# Reading the interface between a minibinder and a cold shock protein

The target is a cold shock protein from Acholeplasmataceae, or possibly one domain of it. Its binding site is a face of β-strands bearing exposed aromatic side chains, with charged and polar residues among them and in nearby loops.

Target sequence: MQDKKEQGTCRWFSKDKGYGFIISADGKDIFVHYSSIQTEVFGRKTLNENDKVEFTVKEGDRGAQAVDVVVVNE

Starting minibinder, 80 residues: MSEEEREERELKRLLLILMRRMVRANRGQIEIIFRGHTYSVFLIEDGEWWYILAVRRGGGKKPVEVDMSKEEMEALLAAQ

A model of the two together, with the target as the first chain:
Amino acid sequence: MQDKKEQGTCRWFSKDKGYGFIISADGKDIFVHYSSIQTEVFGRKTLNENDKVEFTVKEGDRGAQAVDVVVVNE
Amino acid sequence: MSEEEREERELKRLLLILMRRMVRANRGQIEIIFRGHTYSVFLIEDGEWWYILAVRRGGGKKPVEVDMSKEEMEALLAAQ
């Protein structure tokens, strides 16, 4: 699957609820569910506040979501 | 009560109204303006609960959250 990759930063992620938000380069908040995160930390699909990420935006039934989310170290 | 606490309380009241409308319309995301600020408002279904999360553009990191059980929501929708 060839999709446009976008870059952003994890604004907030609830490890308890398993979802959060990525702020994209254009300043929009995009919903992310843990199941769409490819990066694992100690076996958990999660994000930390201020993680830099790459992702694809997928339009769902109820709106846009981030998918194929990968934390990019720097 | 501080002005920030009063504004959050008012926002939560608005979010409760929006939650019912969003559930009825099957809308998972809307954008609103509240007291001069733009919020992205997300409807999330999780287990026996509905959640509304409002994220202020350019604001803090933590969203303003309101929840309602699915049982309570069904009762509100039936009451019309």

Every structure and binding outcome here is computed, and nothing has been measured.

At the start, the binder's Phe42, Ile44, Leu53 and Val55 cover the target's Tyr19, Phe21 and Phe31. A binder loop runs past target Arg11 and Trp12, while binder Glu45 and Glu65 form salt bridges with target Arg62 and Lys17, respectively. Each mutant carries one replacement and is compared with the template, the best design so far.

## The loop beside target Arg11

G60S is predicted to be harmless but brings no gain, so the template stays. Glycine and serine both hydrogen-bond to target Arg11 through the binder's backbone, which may be why a small side chain matters little.

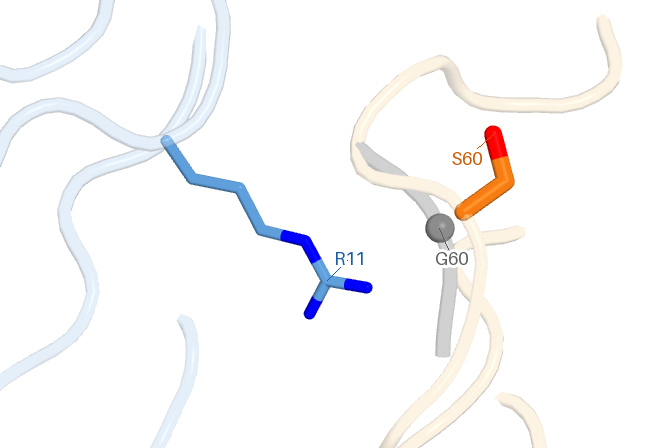
G60S beside target Arg11, with the old side chain in gray, the new one in orange and target residues in blue. Only one of the repeated predictions is pictured each time, with dashes for its possible hydrogen bonds; some don't hold up in repeat predictions, and the text doesn't count them.

With K61R, computed binding holds steady, and lysine is kept. Binder Lys61 lies against target Glu49 and hydrogen-bonds to target Asn50. Arginine gives up that bond but forms a salt bridge with Glu49, plausibly an even trade.

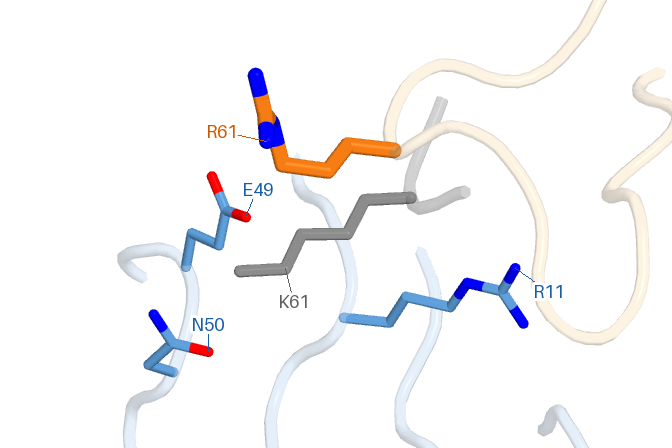
K61R with target Arg11, Glu49 and Asn50.

## The aromatic face and its edges

F42L is predicted to be harmful and is dropped. Phe42, on the binder's second strand, rests on target Phe21 and Phe31. The mutant cannot be placed reliably on the target, so its contacts are unknown. Leucine is also hydrophobic, but probably covers these rings less well.

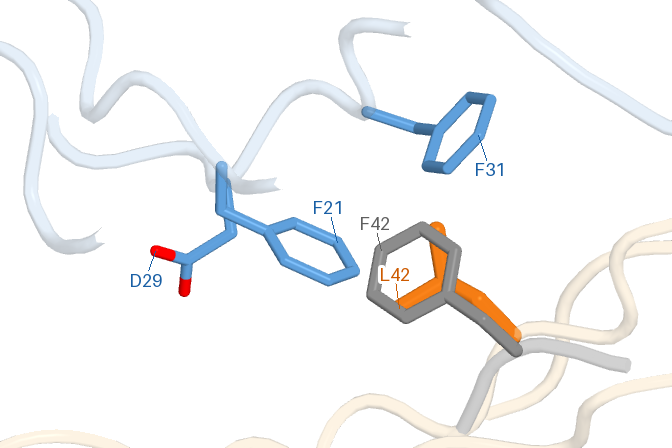
F42L with target Phe21, Asp29 and Phe31.

Computed binding goes down with E45S, on the same strand, so glutamate stays. Binder Glu45 pairs with the positive charge of target Arg62. There is no dependable bound model for the mutant, but a short, neutral serine cannot supply that salt bridge.

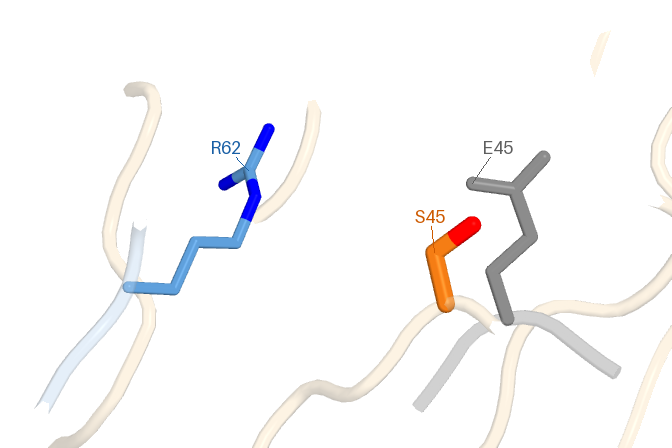
E45S with target Arg62.

K62Y is predicted to be tolerated, leaving the template as it is. The binder's loop residue Lys62 only grazes target Trp12. In the mutant, both the tyrosine and binder Leu53 lie against that ring, yet the added contact brings no evident benefit.

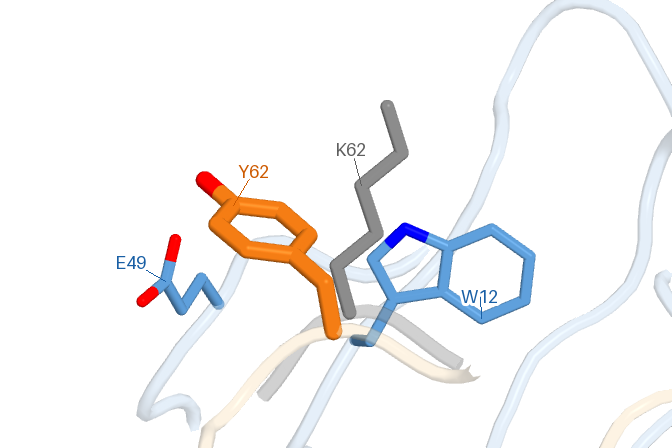
K62Y with target Trp12 and Glu49.

L53A is predicted to be advantageous and enters the template. On the binder's third strand, Leu53 touches target Tyr19 and Phe21, whereas alanine reaches only Phe21. Elsewhere, binder Tyr51 now meets target Tyr19, and binder Lys62 and Glu65 settle against target Trp12. The smaller side chain may let the surrounding surfaces fit together more closely.

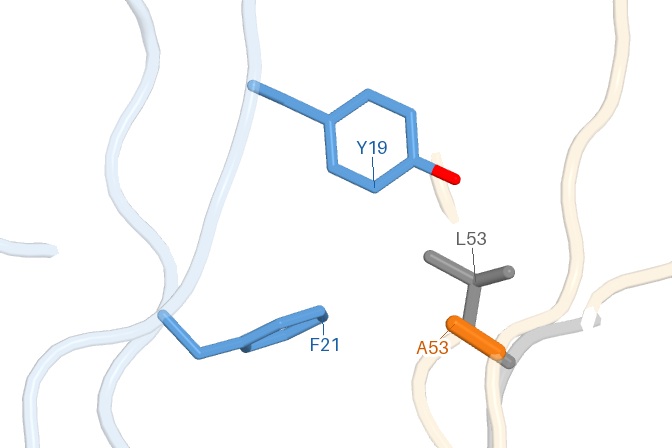
L53A with target Tyr19 and Phe21.

G28P sends computed binding sharply down and is discarded. Gly28, in a binder loop, makes a backbone-to-backbone hydrogen bond with target Arg62. How the mutant would sit is uncertain. Proline restricts backbone angles and lacks an amide hydrogen, and either feature could upset this loop.

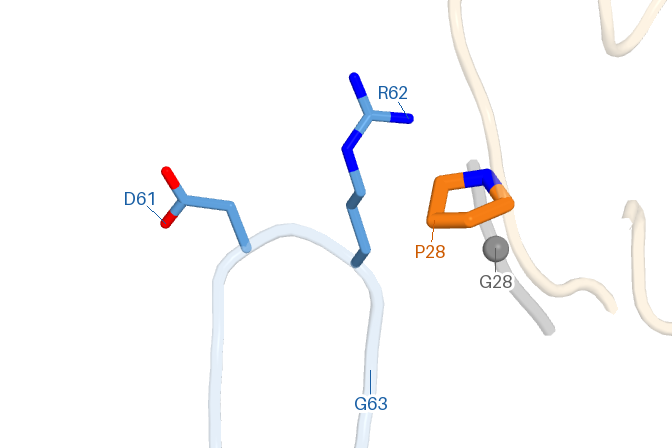
G28P with target Asp61, Arg62 and Gly63.

F42W is predicted to be damaging, and phenylalanine remains. Tryptophan still covers target Phe21 and Phe31, but exchanges contact with target Asp29 for Ala64. Since leucine also fares worse, binder position 42 seems to suit a ring of phenylalanine's size.

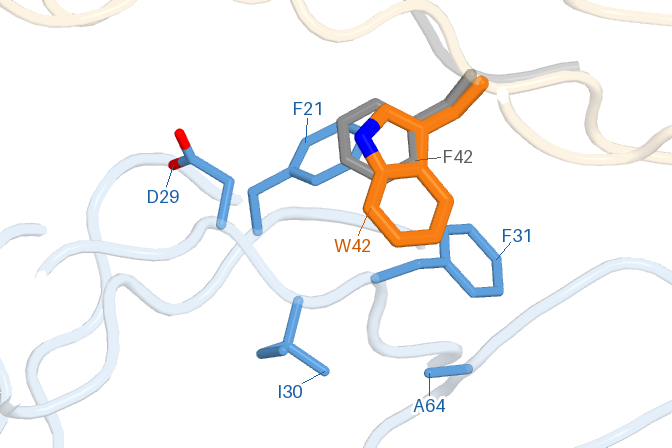
F42W with target Phe21, Asp29, Ile30, Phe31 and Ala64.

## Around target Trp12 and Arg11

When K62Y is made on the Ala53 template, computed binding goes down, so lysine stays. Both side chains now contact target Trp12. With tyrosine, however, binder Lys61 loses its packing against target Arg11 and its hydrogen bond to Asn50, and binder Pro63 leaves target Phe21. A replacement tolerated earlier thus appears to disturb its neighbors in this setting.

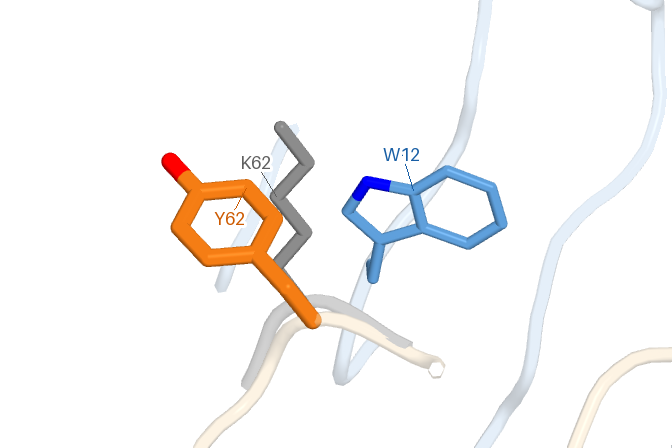
K62Y with target Trp12.

P63L is predicted to be very harmful and is rejected. The binder's Pro63 nestles against target Trp12 and Phe21, while the mutant yields no trustworthy complex. Proline probably does two jobs here, presenting a compact ring to the aromatics and holding the loop in shape.

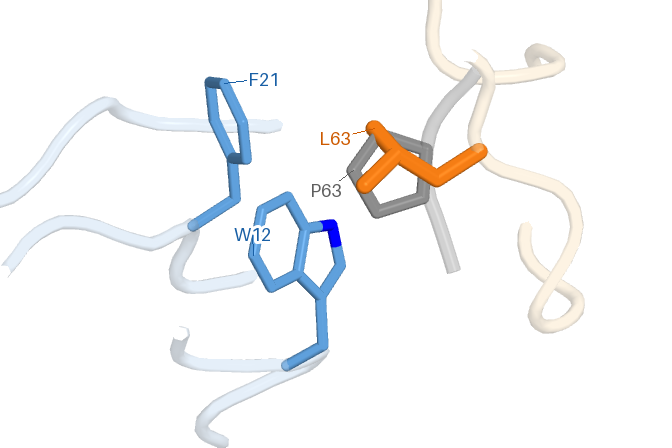
P63L with target Trp12 and Phe21.

Computed binding goes up with G60P, which is carried forward. Binder position 60 keeps its backbone hydrogen bond to target Arg11, and binder Lys61 adds another, although binder Tyr51 loses touch with target Tyr19. Proline may stiffen the loop in a shape that suits the arginine, as neither glycine nor serine would.

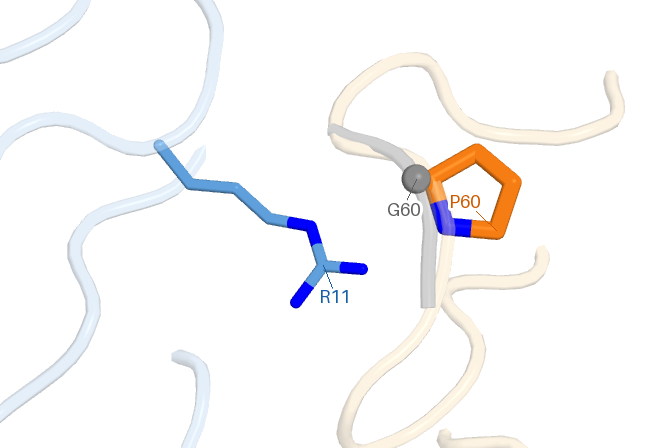
G60P with target Arg11.

On the Pro60 template, K61R is again predicted to be tolerated and is not adopted. Arginine keeps lysine's packing against target Arg11 and its hydrogen bond to Asn50, and bonds to the target backbone at Cys10 and Arg11. It leaves target Glu49, however, and the backbone bonds from binder positions 56 and 61 to Arg11 disappear. Gains and losses seem to cancel.

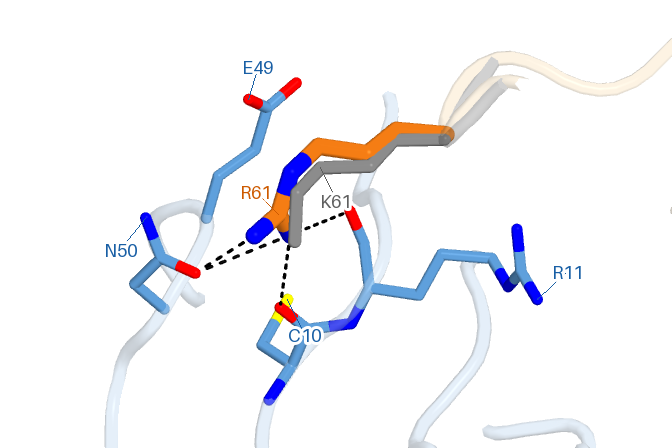
K61R with target Cys10, Arg11, Glu49 and Asn50.

E65V, on the binder's fourth strand, is predicted to be damaging and is set aside. Glutamate lies along target Trp12, forms a salt bridge with Lys17 and hydrogen-bonds to Tyr19. Valine merely brushes Tyr19, presumably lacking both the reach and the charge this spot calls for.

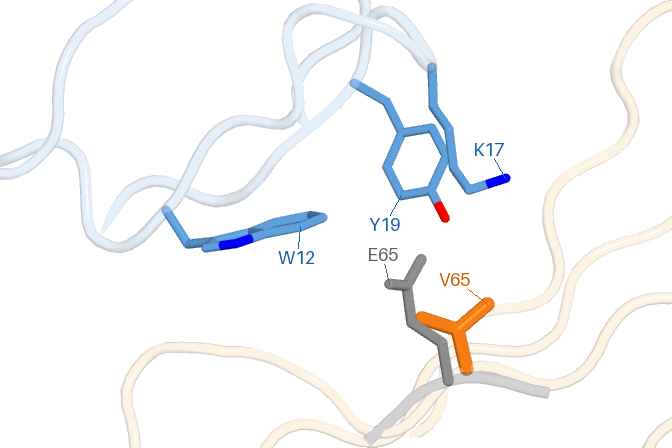
E65V with target Trp12, Lys17 and Tyr19.

## The loop facing target Arg62

G28Y is predicted to be helpful and joins the template. Glycine's backbone hydrogen bond gives way to tyrosine packing against target Arg62, whose flat, charged end is a natural partner for an aromatic ring. Binder Gln29 gains contact with target Gly63 and a hydrogen bond to the Ala64 backbone, and binder Tyr51 returns to target Tyr19. The glycine's bond therefore looks replaceable, suggesting that its loss alone does not explain the proline result.

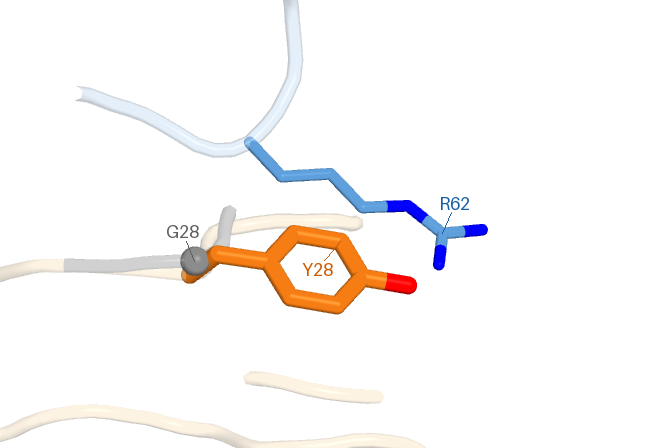
G28Y with target Arg62.

## The strand over target Phe21

With V55F, computed binding goes down steeply, and the template is unchanged. Val55, on the binder's third strand, fits among target Arg11, Phe21 and Asp29. Phenylalanine loses Asp29. Although binder Ile44 gains target Phe21, binder Phe42 parts from target Phe31, and binder Gln29 from target Gly63 and Ala64. The bulky ring may shift the whole interface.

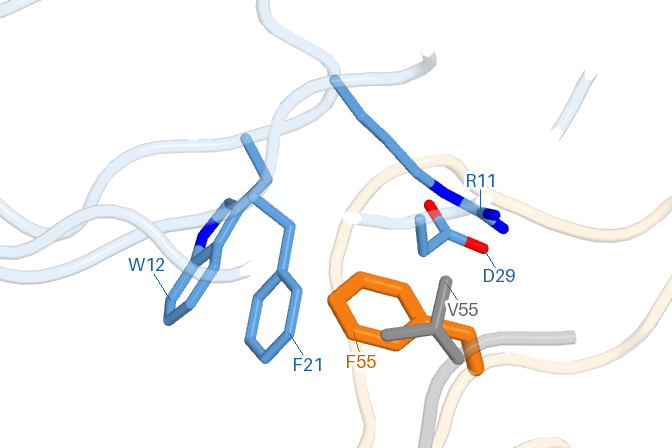
V55F with target Arg11, Trp12, Phe21 and Asp29.

V55L is predicted to be advantageous and is kept. Leucine retains valine's contacts with target Arg11, Phe21 and Asp29, and binder Glu45 now also packs against target Arg62. Binder Gln29 again loses target Gly63 and Ala64, so those losses alone are unlikely to explain V55F, and binder Pro63 leaves target Phe21. The contacts do not fully explain the gain, but leucine may fill the space better than valine without a ring's rigid bulk.

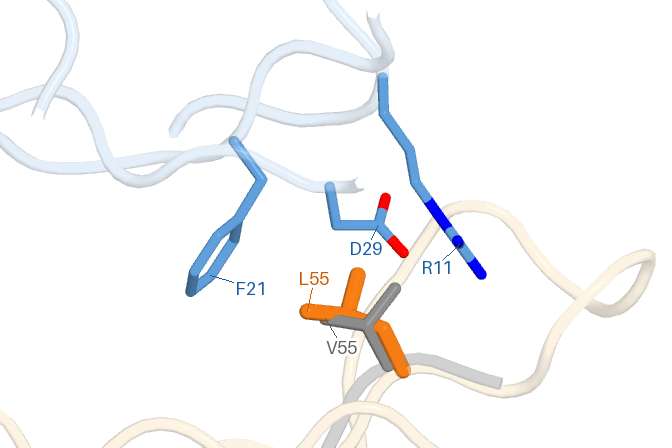
V55L with target Arg11, Phe21 and Asp29.

## The whole interface

The best design of the series combines G28Y, L53A, V55L and G60P. Its computed binding is far better than that of the starting design, and its interface is predicted with confidence.

Final sequence: MSEEEREERELKRLLLILMRRMVRANRYQIEIIFRGHTYSVFLIEDGEWWYIAALRRGGPKKPVEVDMSKEEMEALLAAQ

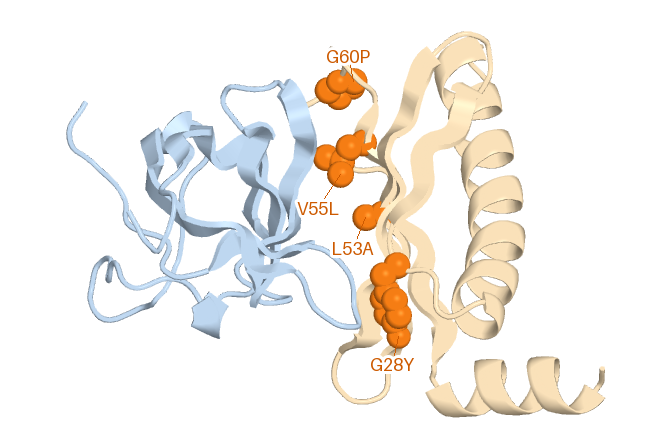
The final complex, with the target in pale blue, the binder in pale orange and the side chains that differ from the start as orange spheres.

Over this target's aromatic face, the predictions favor carefully sized hydrophobic side chains: phenylalanine at binder position 42, a small alanine at 53 and leucine at 55. Binder Ile44 and Tyr51 complete this surface, though neither is varied. Beside target Arg11 and Trp12, they favor a binder loop with prolines at 60 and 63, lysine at 62, and either lysine or arginine at 61. At the edges, they favor binder Glu45 and Tyr28 against target Arg62, and binder Glu65 against target Lys17.

The binder replacements to avoid, by these predictions, are above all proline at 28, phenylalanine at 55 and leucine at 63. Also disfavored are leucine or tryptophan at 42, short neutral residues in place of Glu45 or Glu65, and tyrosine at 62 once Ala53 is present.